Interviewer: What surface of the target does this binder cover?

Designer: The target is a Fur family transcriptional regulator from Aestuariivirga sp., possibly a single domain of it. The surface combines beta strands with neighbouring helices and loops, mixing hydrophobic and polar side chains.

Interviewer: The target sequence is: MLSAPIRNATSRRSANDEQVYDALRKSPRPMSAYEILGALKGSHIKAAVQVYRALERLMAGNRVHRIESRNAFVACSCAAHSTPAGFYICESCGAAYEFDPGPVLGAMRPAAAGFEVQQASIELRGLCLDCGAKGARPA

The starting minibinder, 68 residues long, is: GSRPERRFRRFDRELREVIEALKRFARPVPRSKKKKSAVLVFAAAGRGDDSSDFGRFYVVVKVPPRRS

Folding the sequences together gives this model.
Amino acid sequence: MLSAPIRNATSRRSANDEQVYDALRKSPRPMSAYEILGALKGSHIKAAVQVYRALERLMAGNRVHRIESRNAFVACSCAAHSTPAGFYICESCGAAYEFDPGPVLGAMRPAAAGFEVQQASIELRGLCLDCGAKGARPA
Amino acid sequence: GSRPERRFRRFDRELREVIEALKRFARPVPRSKKKKSAVLVFAAAGRGDDSSDFGRFYVVVKVPPRRS
Repeated sequence: MLSAPIRNATSRRSANDEQVYDALRKSPRPMSAYEILGALKGSHIKAAVQVYRALERLMAGNRVHRIESRNAFVACSCAAHSTPAGFYICESCGAAYEFDPGPVLGAMRPAAAGFEVQQASIELRGLCLDCGAKGARPA
Repeated sequence: GSRPERRFRRFDRELREVIEALKRFARPVPRSKKKKSAVLVFAAAGRGDDSSDFGRFYVVVKVPPRRS
């Protein structure tokens, strides 16, 4: 890969994308675009529109998934399942954990008849063991 | 804190229940009139009558609107 130079516009967008991705990767929970912007305070990224553009590119590259129910984003961490991905989401602490969605997708095949599935995000929401043991309330 | 896989082990049981529910009840549900692409969202009712956890899971599948 050392022989493949990066164009100037690509390297600028790549830097923004990596900063957004890194913030998401370090987070124990999905983050909204504004939370990402706050975490990047002091960087070149100064406005939410820059975060959204980076998120769009990262999602198109299957590096980031949108959590539909929370309007938040999470880094894809499961190399074995680049797409589609599944997530357990704790409603109390907000933590997310990636799981293999294969069995779910298999069970859904009759409902997806007539569609070519190109992208999927499977979300299961509940309480993690720590929050359930504490009698935690949803966040 | 730590994020061990074990803290999410409770979800494994719920995942099995979701899979069983999908096998029995899955059908296409038009999700959004604003978008013609199919966003397949499946919700299953909770097991208990008195549960505040009714609608315990969401399955969101984003597919293009295509037929063969």

How should I read the outcomes?

Designer: Every structure and verdict reflects how a prediction model sees the interface, and none is a laboratory measurement. Each design mutates the template, meaning the best binder so far, and is compared with it.

Interviewer: What happens with K23H in the binder's helix and V61I in its second strand?

Designer: The starting binder has no reliable placement, so neither old residue has assignable contacts. The design ranks lower. Its placement is also uncertain, leaving no structural explanation.

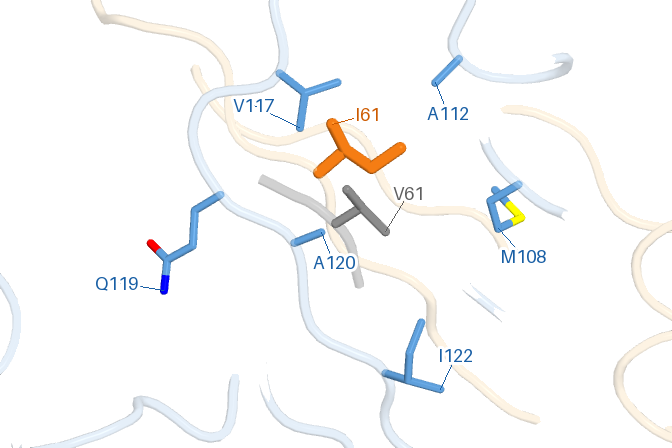
Binder mutation V61I near target M108, V117 and I122, with the old side chain gray, the new one orange and target residues blue. Throughout, dashed lines are the polar contacts of just the one model drawn; the text counts only contacts that most of the models share.

Interviewer: And L40I in the first strand, together with V61Q?

Designer: Again the old residues have no dependable partners. This pair ranks below the template. Glutamine makes a hydrophobic position polar, but with the binder still unplaced, I cannot say whether that matters.

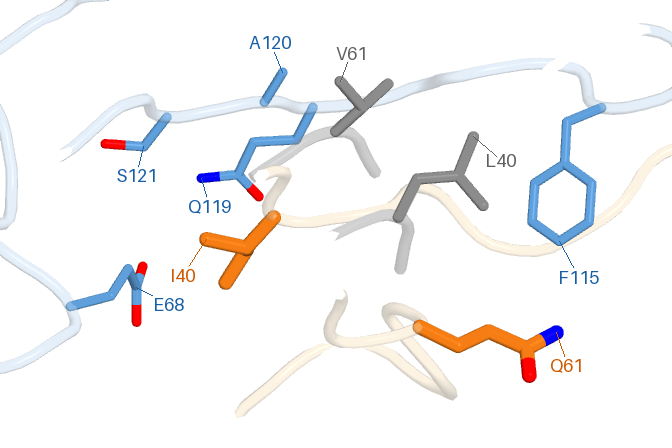
L40I and V61Q, with target F115, Q119 and S121.

Interviewer: What about V59L and P65V, both in the second strand?

Designer: They start from the same unplaced binder. The design ranks higher and becomes the template. A defined pose appears, with L59 against target V104 and L124, and V65 against target F115 and V117. Replacing proline restores a backbone NH and may help the strand pair with the target, while leucine adds hydrophobic reach. Either could be responsible.

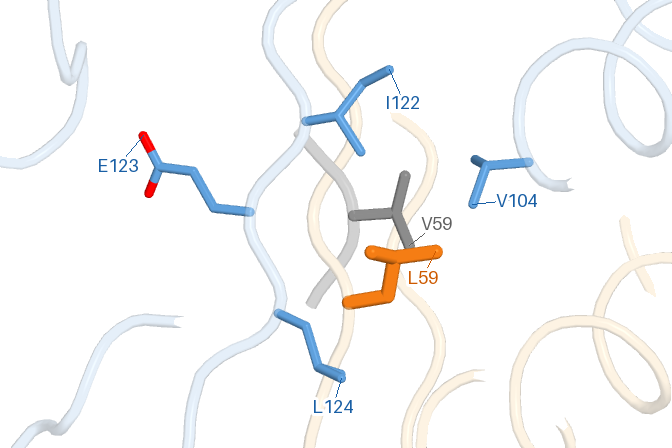
V59L beside target V104, I122 and L124.

Interviewer: How do R9V and L15V fare in the helix?

Designer: R9 only grazes target L129, whereas L15 nestles against target Y88, F99 and L124. Predicted affinity falls sharply, and the binder loses its defined placement. Valine is shorter than leucine and less suited to helices, so the pair may weaken both the packing and the helix itself.

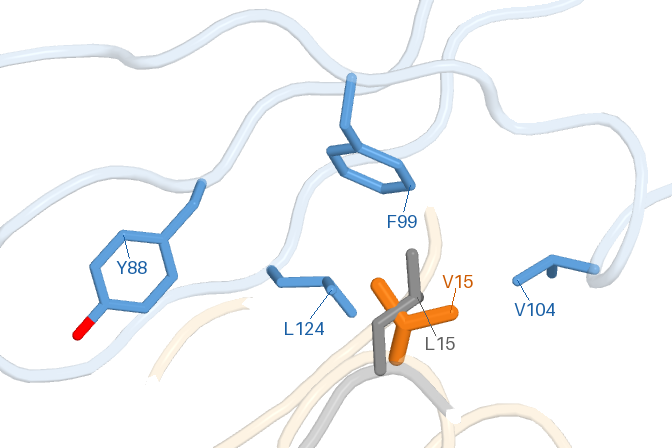
L15V among target Y88, F99, V104 and L124.

Interviewer: What does R7L do on its own?

Designer: R7, in the loop before the helix, lies against target C128 and D130, with a salt bridge to D130 and a backbone hydrogen bond to target L129. The mutation is predicted to be severely damaging. No reliable pose remains. Leucine cannot pair with aspartate's charge, which suggests that arginine helps anchor this loop.

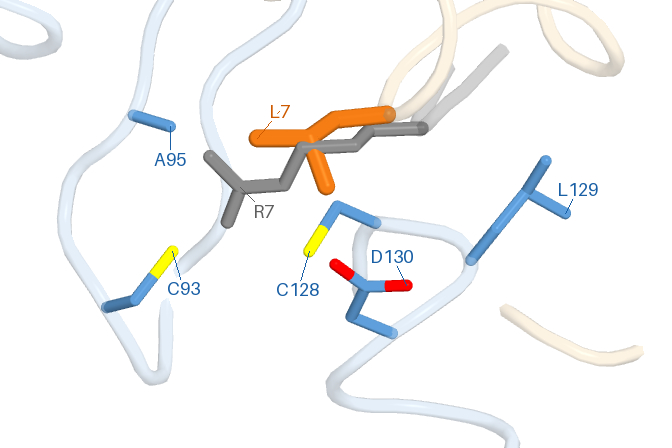
R7L near target C128, L129 and D130.

Interviewer: Back in the second strand, what about Y58E and P64R?

Designer: Y58 hydrogen bonds to target E91 and R125, also resting on R125 and pairing with its backbone. P64 bonds to the backbone of target Q118 and touches Q119. The modelled interface improves, and both mutations carry forward. E58 retains only the backbone bond, while R64 pairs with the backbones of both glutamines, plausibly because it has the NH that proline lacks. Binder V29 also gains a backbone bond to target A111, so the benefit may be spread out.

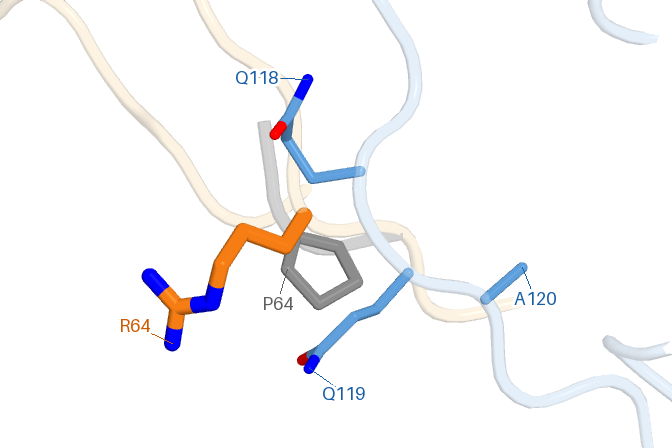
P64R alongside target Q118, Q119 and A120.

Interviewer: What follows from R7Q with R67M?

Designer: R7 holds its salt bridge to target D130, and R67, at the end of the second strand, leans on target F115. The design ranks far lower. M67 still meets F115, and Q7 keeps the backbone bond but offers D130 only a neutral hydrogen bond. Losing the charge at position 7 is the likelier cause.

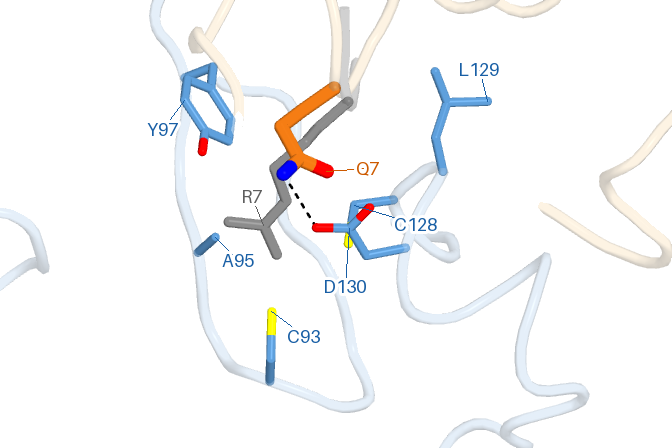
R7Q with target Y97, C128, L129 and D130.

Interviewer: And R7M with R67P?

Designer: The same arginines are replaced, one facing target D130 and the other F115. Predicted affinity falls. M7 touches target Y97 and C128 but lacks the salt bridge and backbone bond, while P67 merely skims the F115 region. Both ends of the interface probably suffer.

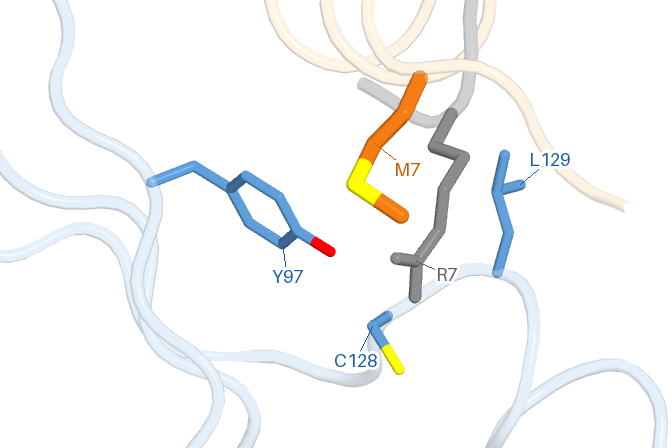
R7M next to target Y97, C128 and L129.

Interviewer: How does the helix respond to F11I?

Designer: F11 spreads across target Y88, I89 and the stretch from L124 to L127. The modelled interface deteriorates greatly. I11 reaches only Y88 and L124, and binder D12 and L15 lose their packing against Y88. The broad aromatic ring apparently fills a space that a smaller, branched side chain cannot.

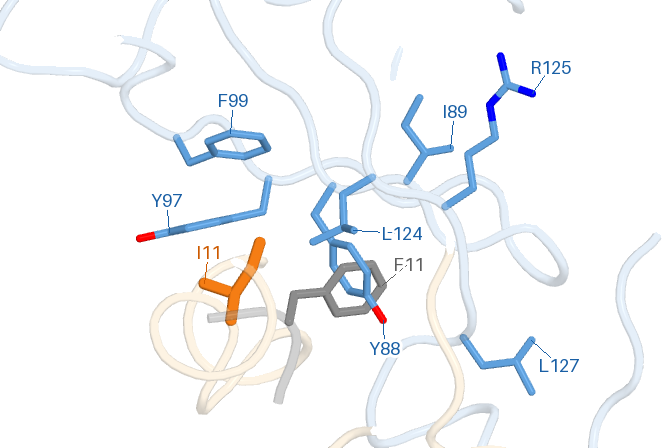
F11I amid target Y88, I89, L124 and L127.

Interviewer: What about V61I and K62R?

Designer: In the second strand, V61 contacts target V104 and I122, and K62 pairs with the backbone of target S121. Predicted affinity drops steeply. Those contacts survive and I61 adds target M108, but binder L15 loses target L124, and D12 stops packing against target Y88. Extra bulk may displace the helix, although the contacts do not clearly explain so large a loss.

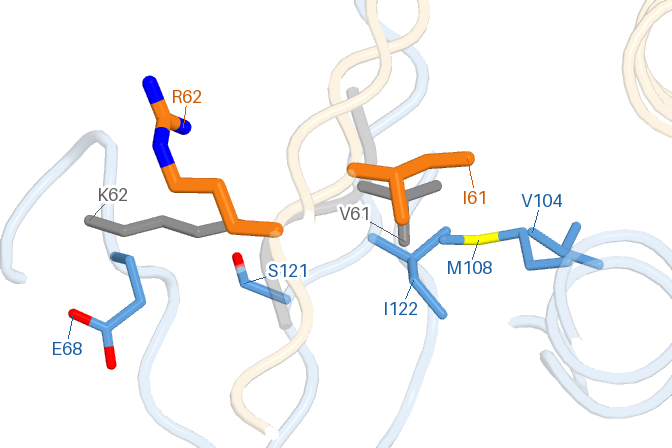
V61I and K62R, with target V104, M108, S121 and I122.

Interviewer: Suppose F11M is combined with S68R?

Designer: F11 covers its broad patch, and the terminal S68 hydrogen bonds to the backbone of target G114. This design ranks lower. R68 adds contacts with target F115 and E116, but M11 keeps only target Y88 and L124. The gains at the tail seem unable to offset the missing ring.

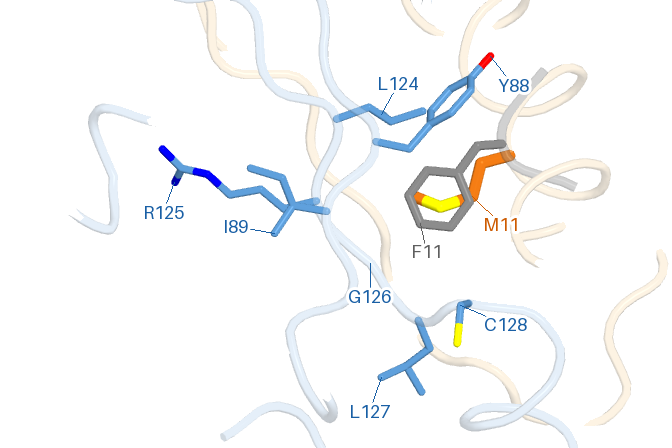
F11M facing target Y88, I89 and L124 through C128.

Interviewer: What is the prediction for R7I and R64K?

Designer: R7 engages target C128, L129 and D130, while R64 pairs with target Q118 and Q119. The combination is predicted to be very damaging. K64 preserves the backbone pairing, whereas I7 sits against target Y88 and C128 without the bonds to L129 and D130. That again points toward arginine at position 7.

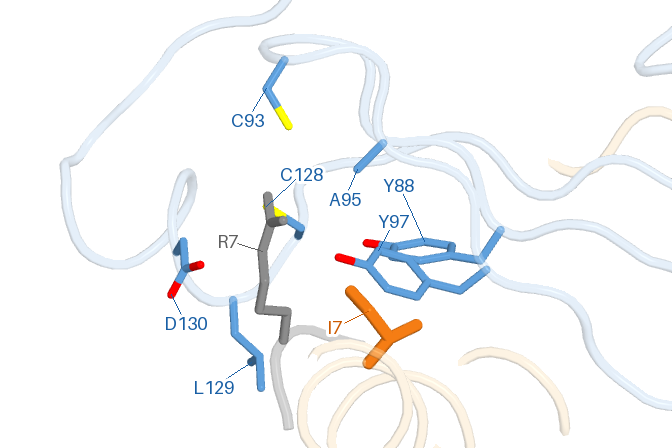
R7I near target Y88, C128 and D130.

Interviewer: And P28S, at the end of the helix?

Designer: P28 only brushes target A111. Predicted affinity rises, so S28 joins the template. Serine has no consistent target contact, but binder L40 now meets target A111 and A112, while V29 gives up its backbone bond to A111 and its contact with target F115. The effect looks indirect, perhaps from a freer backbone letting nearby segments settle.

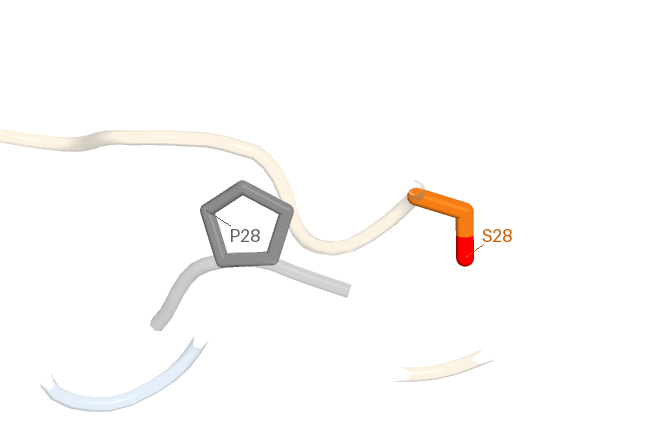
P28S, with no target residue close enough to be drawn.

Interviewer: Nearby in the helix, what does A26L do?

Designer: A26 is in faint contact with target A107, M108, P110 and A111. The design ranks far below the template. L26 reaches target A112 and F115, the pose shifts, and distant binder R7 loses its backbone bond to target L129. Leucine probably needs more room than this close approach allows.

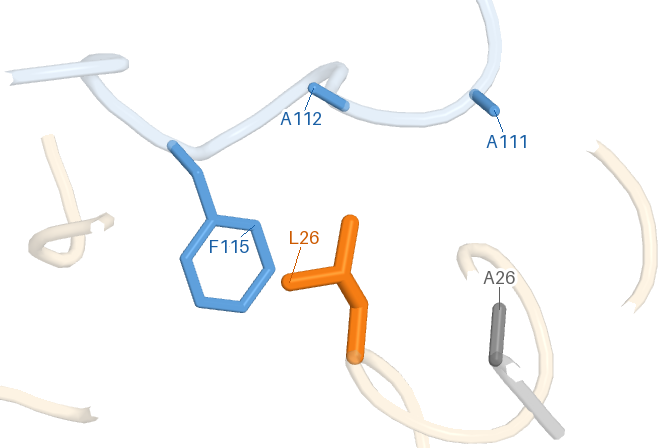
A26L beside target A111, A112 and F115.

Interviewer: How about F11Y with R66H?

Designer: F11 occupies the patch around target Y88 and L124. R66, in the second strand, pairs with the backbone of target E116 and touches Q118. The modelled interface deteriorates markedly. H66 keeps both interactions. Y11 hydrogen bonds to the backbone of target L127 but packs less widely, and binder R7 loses packing too. The hydroxyl may fit poorly, though its effect is not isolated.

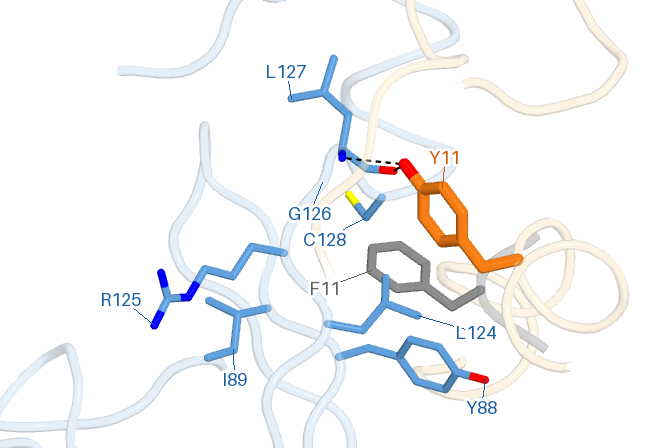
F11Y with target Y88, I89, L124 and L127.

Interviewer: What comes of E14Y and F57I?

Designer: E14, in the helix, lightly touches target L124, and F57, in the second strand, contacts target L124 and G126. The design ranks higher and takes over as the template. Y14 remains marginal and I57 keeps only L124. Elsewhere, binder R10 bonds to the backbone of target L127, F25 meets target M108, and A26 forms a backbone bond with target A111. The helix may be better seated, but neither mutation can take sole credit.

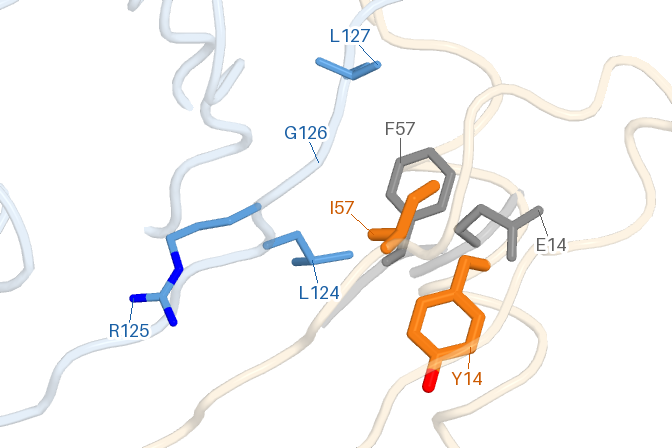
F57I and E14Y near target L124 through L127.

Interviewer: What if F11Y comes with A26P?

Designer: F11 still covers its patch, and A26 now rests on target M108 and P110 besides bonding to A111. Predicted affinity falls a long way. Y11 retains most of the packing and adds hydrogen bonds to the target backbone, while P26 just grazes target R109. Proline may distort the helix, but tyrosine could share the blame, since both designs containing it loosen binder R7's packing against target D130.

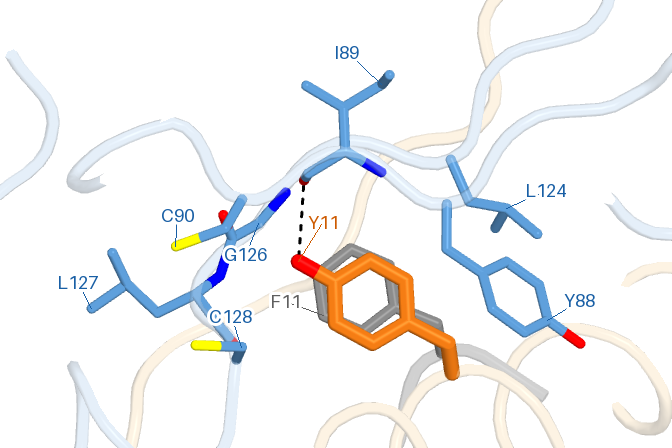
F11Y among target Y88, I89, G126 and L127.

Interviewer: And F54N with V65R?

Designer: F54, in a loop, lies against target L129, G132 and A133, and V65 against target F115 and V117. The pair is predicted to be highly damaging. The binder can no longer be placed reliably, plausibly because polar side chains replace hydrophobic ones at separate patches.

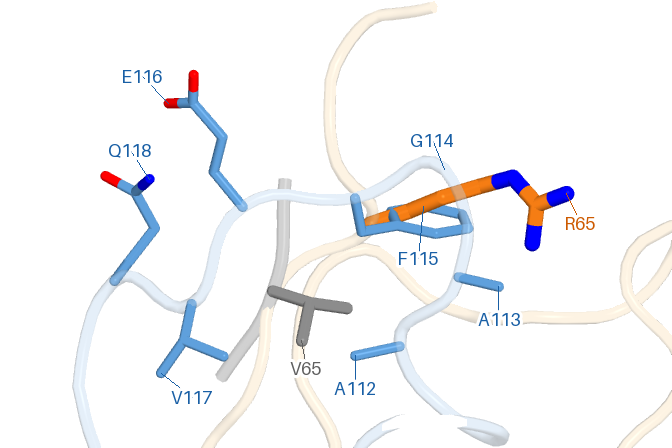
V65R beside target F115, E116 and V117.

Interviewer: Which design is best overall?

Designer: The one carrying E14Y, P28S, F57I, Y58E, V59L, P64R and P65V. It ranks far above the start and has a confidently predicted interface.

Its sequence is: GSRPERRFRRFDRYLREVIEALKRFARSVPRSKKKKSAVLVFAAAGRGDDSSDFGRIELVVKVRVRRS

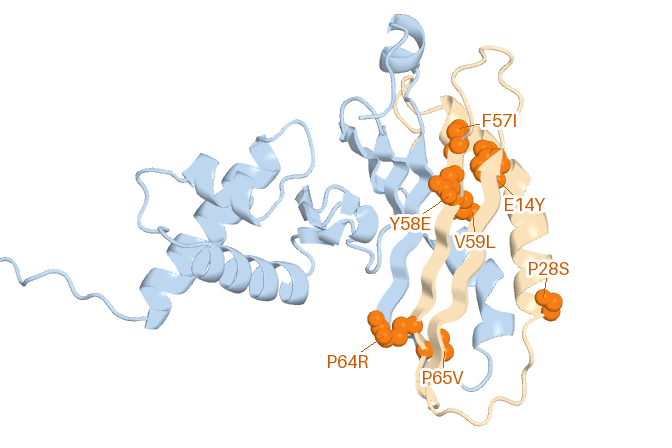
The final complex, with the target pale blue, the binder pale orange and side chains that differ from the start as orange spheres.

Interviewer: So what does this target want from a binder?

Designer: The predictions favor a strand that pairs with the target's backbone from R125 to G114, through binder positions 58, 60, 62, 64, 66 and 68. Between them, L59, V61, V63 and V65 supply hydrophobic side chains for target L124, I122, V117 and F115. Designs that remove proline from this strand or from the helix end rank higher.

Alongside the strand, the predictions favor arginine at 7 for target D130, phenylalanine at 11 for the patch around target Y88, and a small alanine at 26 against the target helix. Binder F8, L15 and F54 add hydrophobic packing, though their separate contributions are untested. The changes to avoid are a neutral residue at 7, a smaller or hydroxylated side chain at 11 and bulk at 26. With less certainty, because the evidence comes from paired mutations, the predictions also disfavor proline at 26 or 67, larger residues at 61, and polar ones at 54 and 65.